# Reading changes in a minibinder against a PTS IIA subunit

The target, PTS sugar transporter subunit IIA from a Deltaproteobacteria bacterium: MKITDFLTPDRVIADLSGKEKTAVLDEMARQLASSDLILEPAACLRVLQEREKISTTAIGEGVAIPHGKLPNVQRVSGLFARSLKGVDFASLDGEPTYLFFLLIAPQDAAADHLKALARISRLLKDPALRDRLMAAKTRQEIYDIIATEDQKF

The starting binder, 67 residues long: ESYYEEQVERIMKSEDYEEDLLMFFLRVMRNKPELARGLFEIILRYLGDYEISSELEEILEELIKSL

Computed backbone of the complex, before any changes:
């Protein structure tokens, strides 16, 4: 599985406008749903918030992977977002979150969901890659950085 | 380790426990990597009861190798 299997350039937000957790989840959910008529923005936001209430999806070092499952989804769908100012995502390292990879998955495709989560974490473990993503100027540049690095695994 | 055992038990009661186990492991691996192998062994205790899929086990094994 490649990240480009579930990420497209129109699913990149170069700089999130939201300043707190709910606002950025809503902003990401709306952008993802705008590119896929099957996805309803309110339903996406609801499952993302429900998951986030269990425990933070921030994994540390400025990275979070918000995720949720919906019954009417046939494949994993992803969105990448950057917040230049940072957002409090209750990370255990106490730092703001700047890079977000959001996933909406089918309820009965656990293997693909697990693979996507693991691959995103592996991609974003490299601090040099995270620095390049923070320095990027446009959504297309962000996508190209991710797509190029995705091919190296 | 008592804390991690309690957290794994709590997660195993949730509906999407495999995703939650992976997320917990990822957080530990990135924030407290010296404890990641111990957490992996705690999670493996559930494999014998068929509560952990072979897919999750393979993912965790790959993550441990990257340490």

The target site combines a helical face around L114, L117 and S121, a loop around T56 and I59, and a polar patch of R51, H67 and K69. The binder meets it mainly through helices 2 and 4. All structures and binding effects here are computed, and none was measured.

Each variant is built on and compared with the reference, the best design so far. Changes always name binder residues.

## R30F and E55D

Q: What do R30F and E55D do to the starting design?

A: The prediction is essentially unchanged, so the reference stays. In helix 2, R30 forms a salt bridge with target E61 and hydrogen bonds to the target backbone, but lies near positive target R130. F30 trades these for broader packing, adding target V63 and K125. In helix 4, the shorter D55 loses target K115.

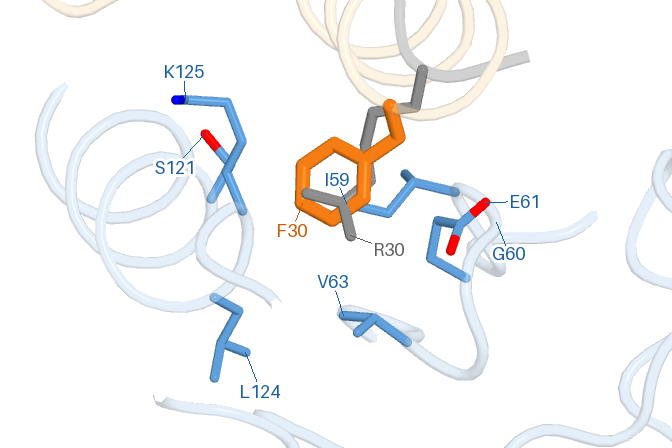
R30F beside target I59, E61 and K125, with the old side chain gray, the new one orange and target residues blue. In every panel, a dashed line is a polar contact in that particular model; the discussion ignores those that don't recur across predictions.

## L22T and E55N

Q: How do L22T and E55N fare?

A: They bring a large predicted loss. Binder L22 rests against target L114 and L117, which the smaller, polar threonine only grazes, probably leaving this hydrophobic patch poorly covered. N55 also loses target K115.

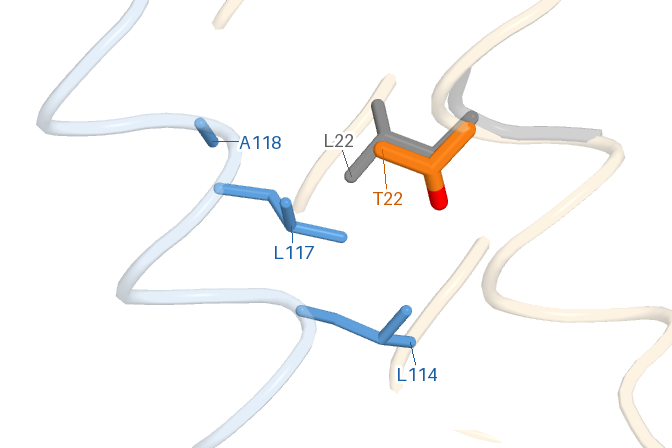
L22T near target L114 and L117.

## L26Y, R30F and E55I

Q: What follows from L26Y, R30F and E55I?

A: The modelled interaction gets much weaker. Y26 keeps leucine's contact with target S121 and adds a hydrogen bond to the target A118 backbone, while I55 retains glutamate's partners. F30 misses target V63 and S121 this time, so the bulky tyrosine may crowd it.

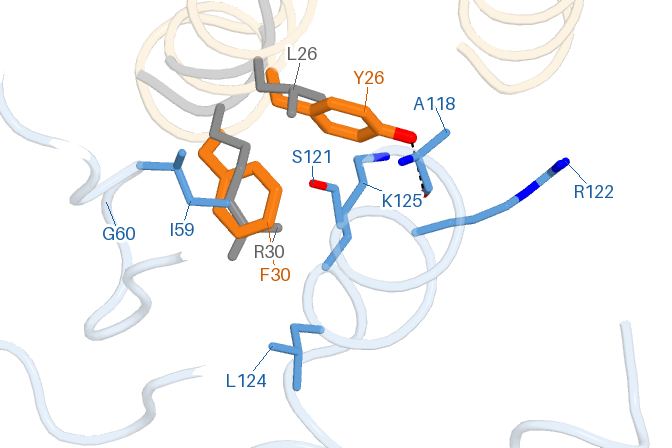
R30F and L26Y near target I59, A118 and S121.

## E19H and L22F

Q: What happens with E19H and L22F?

A: The variant comes out far behind in the prediction, with no reliable placement on the target. Histidine removes the charge that pairs binder E19 with target K69, and phenylalanine adds bulk facing target L114 and L117. Either could be responsible.

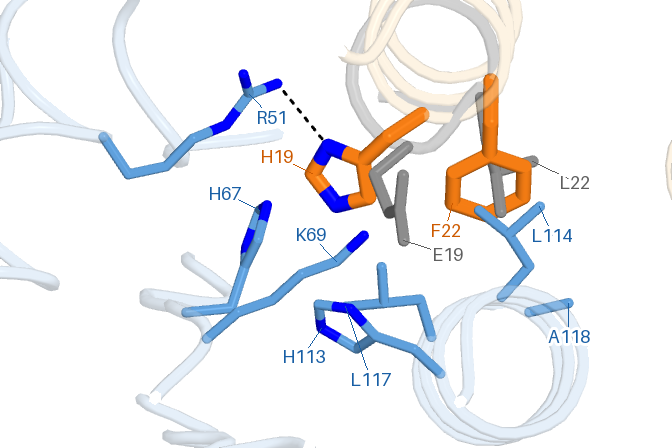
E19H and L22F with target K69, L114 and L117.

## M29L, R30F and N31T

Q: Do M29L, R30F and N31T shift the balance?

A: The prediction stays about level. L29 sits more closely against target K125, and F30 again spreads across target I59, V63 and L124. T31 touches target D93 but gives up asparagine's hydrogen bond to the target I59 backbone.

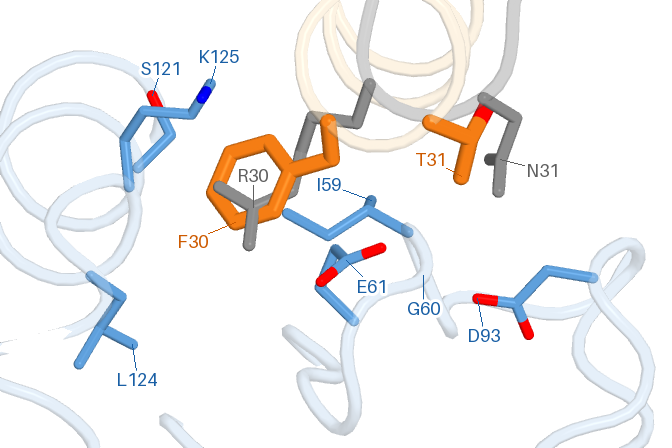
R30F and N31T near target I59, D93 and L124.

## D16N and R27E

Q: What is the effect of D16N and R27E?

A: They are predicted to destabilize the complex. N16, in a binder loop, reduces a salt bridge with target K69 to a hydrogen bond. E27 removes a positive charge near target R51, but loses arginine's hydrogen bond to the target T56 backbone and its contacts with target A58 and I59.

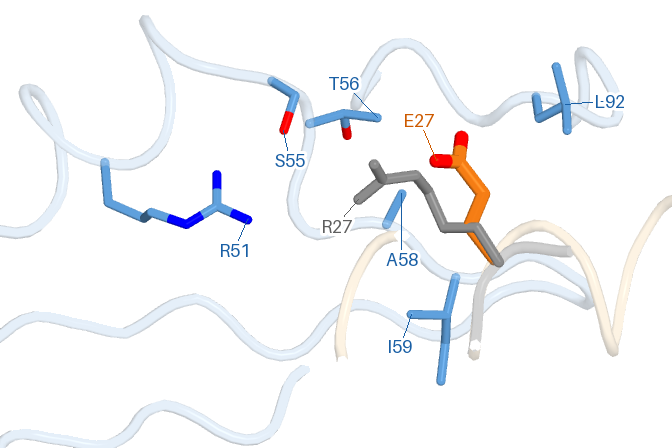
R27E beside target R51, T56 and I59.

## E19K, R27K and R30I

Q: Where do E19K, R27K and R30I leave the design?

A: Far behind in the prediction. K19 loses the salt bridge to target K69 and brings a positive charge near target R51, a likely source of repulsion. K27 keeps the bond to target T56, while I30 loses arginine's polar contacts.

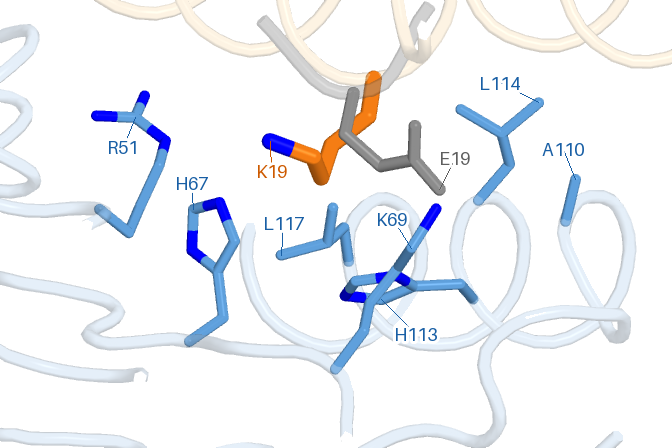
E19K among target R51, H67 and K69.

## E18D, L26I and S66T

Q: How does the complex respond to E18D, L26I and S66T?

A: The predicted loss is large, and the contacts do not readily explain it. D18 still touches target L114, I26 adds target I59, and T66 gains hydrogen bonding to target K125. Elsewhere, binder R30 loses its bond to the target L124 backbone.

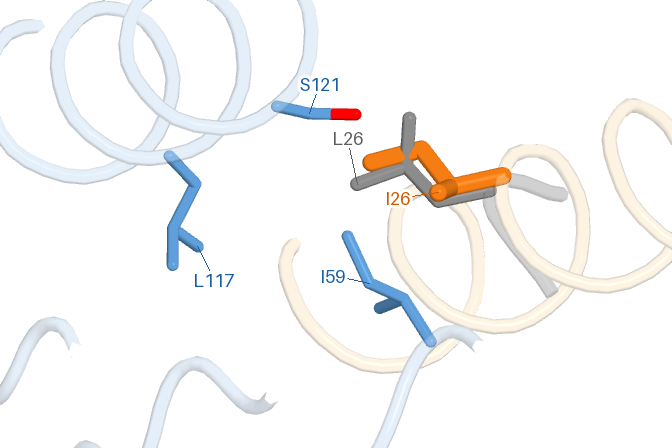
L26I with target I59 and S121.

## L22F and M23K

Q: What comes of L22F and M23K?

A: The modelled interaction gets far weaker, and the binder's position becomes uncertain. Lysine puts a charge where binder M23 lies against target T57 and H67. Both variants containing F22 lack a dependable pose, suggesting the ring fits poorly, though it is never tested alone.

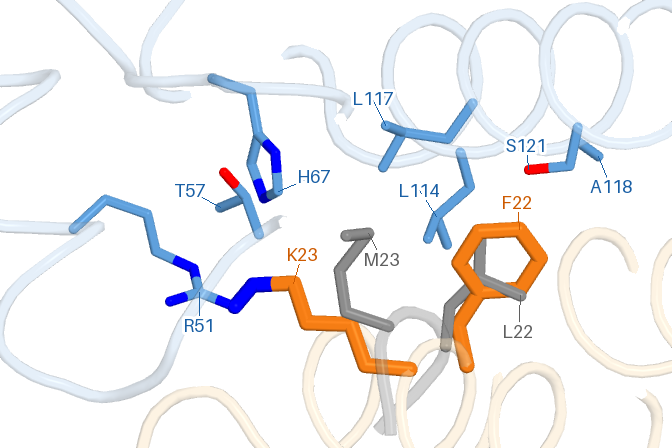
M23K and L22F near target T57, H67 and L117.

## R27K, R30F and E55D

Q: How do R27K, R30F and E55D compare with the reference?

A: They give a predicted gain and become the new reference. K27 keeps the hydrogen bond to the target T56 backbone without arginine's close approach to positive target R51. F30 covers target I59 and L124, and D55 touches only target A111. Since R30F and E55D together are neutral, R27K appears to tip the balance in this combination.

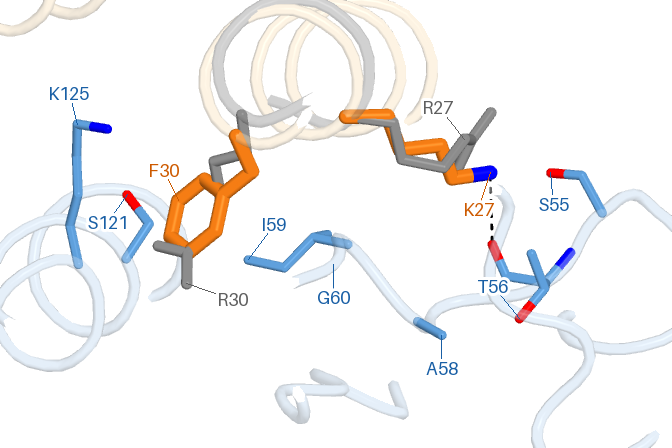
R30F and R27K near target T56, I59 and K125.

## D20Q and D49K

Q: What do D20Q and D49K do?

A: The variant comes out ahead in the prediction, and both changes carry forward. Q20 gives up aspartate's salt bridge with target R51. Binder E19 takes it over, leaving target K69 and hydrogen bonding to target H67. That arrangement may help, although it also appears in the neutral first variant. Position 49, in helix 3, has no lasting target contact, but its contribution cannot be excluded.

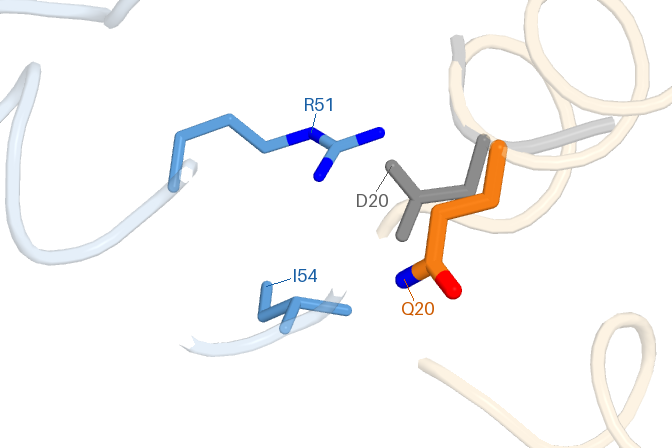
D20Q beside target R51 and I54.

## E9L, Y50Q and L56A

Q: What results from E9L, Y50Q and L56A?

A: A predicted loss. None of these positions holds the target steadily in the reference, and A56 only brushes target L114. Binder E18 loses that same leucine. The cause is unclear, but could involve packing within the binder.

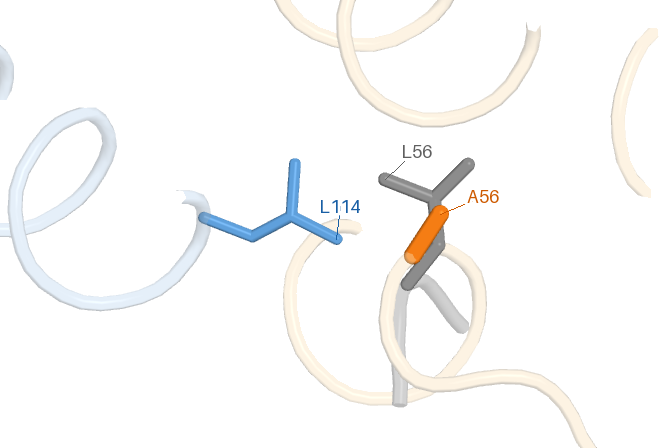
L56A near target L114.

## E19D, L26E and K27M

Q: How do E19D, L26E and K27M perform?

A: They are predicted to destabilize the complex greatly. D19 retains the bonds to target R51 and H67. E26 hydrogen bonds to target S121 but places a charge near hydrophobic surface, and M27 loses the bond to target T56. Both are plausible costs.

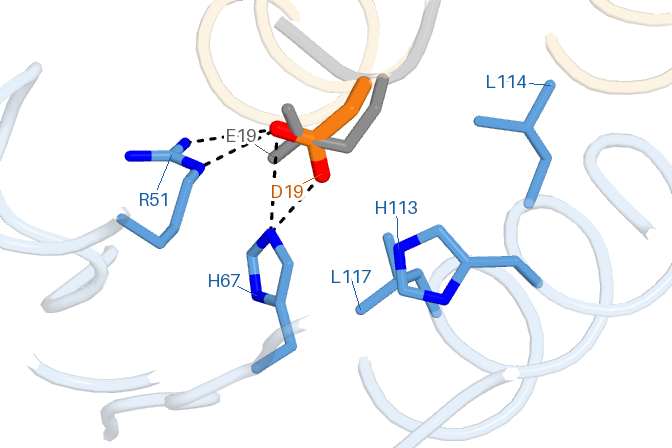
E19D with target R51 and H67.

## E19L, L26F and I59M

Q: What about E19L, L26F and I59M?

A: The modelled interaction weakens sharply. L19 touches target H113 and L114 but cannot bond to target R51 or H67. F26 reaches more of the target, including I65 and L117, and binder M59 adds target A118. The extra packing apparently fails to offset the lost polar bonds, or itself fits poorly.

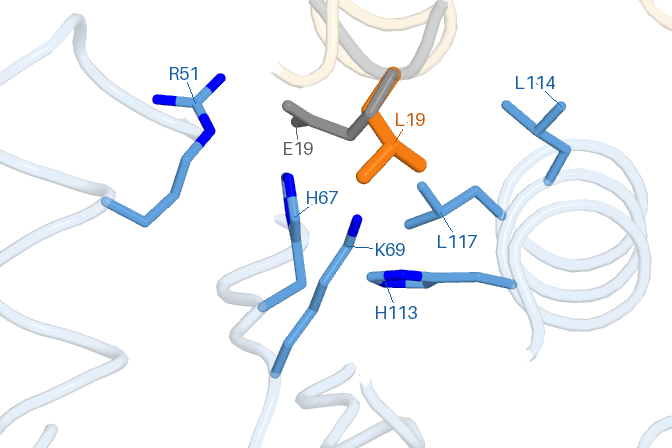
E19L among target R51, H67 and L114.

## E19D, M23F and K27R

Q: What is the outcome of E19D, M23F and K27R?

A: The design falls far behind in the prediction. D19 again holds target R51 and H67, while F23 extends methionine's contacts to target I59, I65 and L117. R27 adds a hydrogen bond to target S55 but returns close to target R51. That repulsion may contribute, as may a strained fit of the other two.

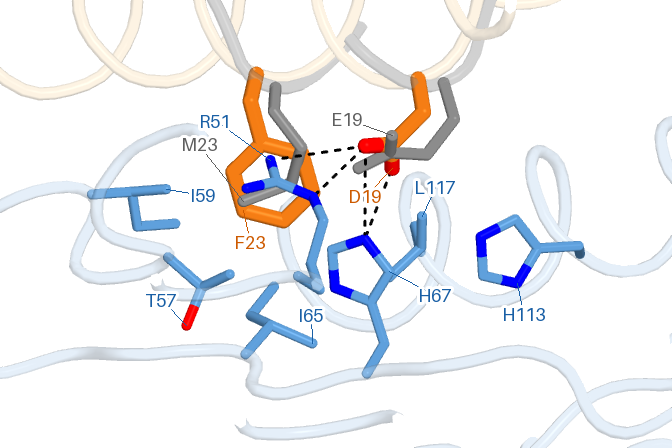
M23F and E19D near target R51, I65 and H67.

## M29L and N31T

Q: Do M29L and N31T matter on this reference?

A: The predicted interaction holds about steady, and neither is kept. L29 preserves contact with target K125, and T31 again swaps the target I59 backbone bond for contact with target D93. These positions seem tolerant.

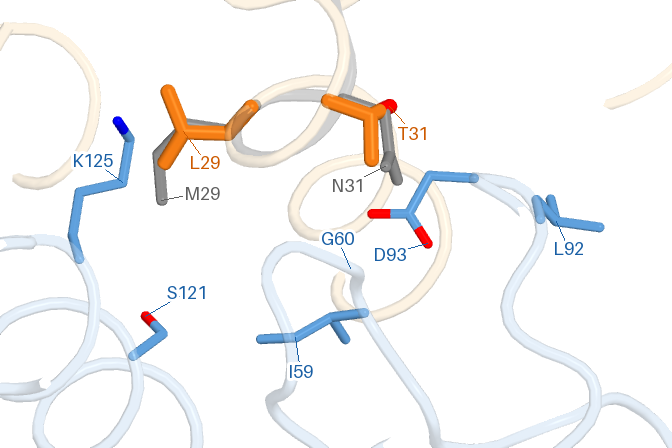
N31T and M29L near target I59, D93 and K125.

## Q20N and L26K

Q: What follows from Q20N and L26K?

A: A large predicted loss, with no trustworthy bound arrangement. Binder Q20 hardly meets the target, so the likelier cause is lysine replacing the nonpolar leucine against target S121, near hydrophobic target I59 and L117.

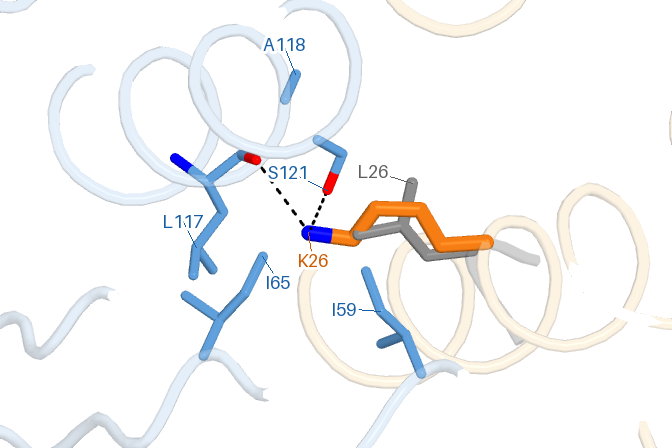
L26K facing target I59, L117 and S121.

## Q7E, E41N and S66A

Q: How do Q7E, E41N and S66A fare?

A: They make no clear predicted difference, so the reference stands. Binder positions 7 and 41 stay off the interface. A66 touches target R122 as serine does, suggesting the hydroxyl is dispensable.

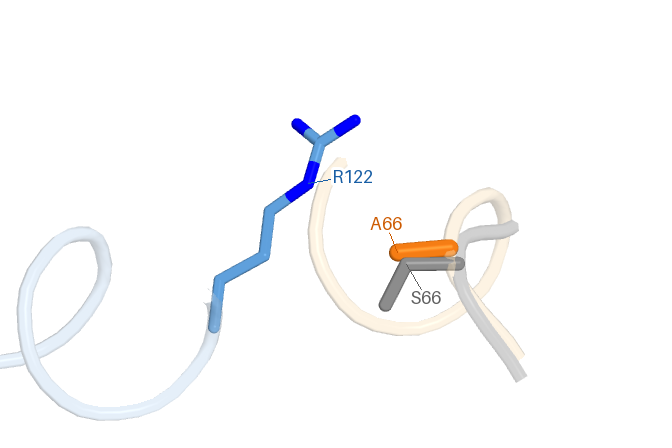
S66A beside target R122.

## The resulting design

The best design carries D20Q, R27K, R30F, D49K and E55D. It comes out ahead of the start in the prediction, with a confidently modelled interface.

Its sequence: ESYYEEQVERIMKSEDYEEQLLMFFLKVMFNKPELARGLFEIILRYLGKYEISSDLEEILEELIKSL

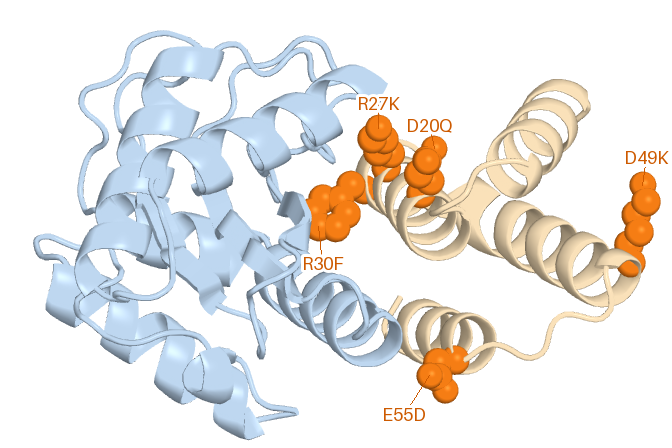
The final complex, with the target pale blue, the binder pale orange and side chains that differ from the start as orange spheres.

## What this target wants

The predictions favor a helix 2 with acidic residues at one end and moderately sized hydrophobic ones in the middle. Binder D16 pairs with target K69, and E19 with target R51 and H67, while position 20 can be neutral. Binder L22 covers target L114 and L117, M23 meets target T57 and H67, and L26 meets target S121.

Further along, the favored combination has lysine at binder position 27, bonding to the target T56 backbone, and phenylalanine at 30, spanning target I59, V63 and L124. From helix 4, binder I59 and L63 cover target L114 and A118.

The predictions discourage replacing binder E19, losing the bond to target T56, crowding target R51 with positive charge, and putting charged, polar or aromatic side chains at binder positions 22, 23 or 26. These lessons are inferred from grouped changes, in which extra contacts often accompany weaker predicted binding.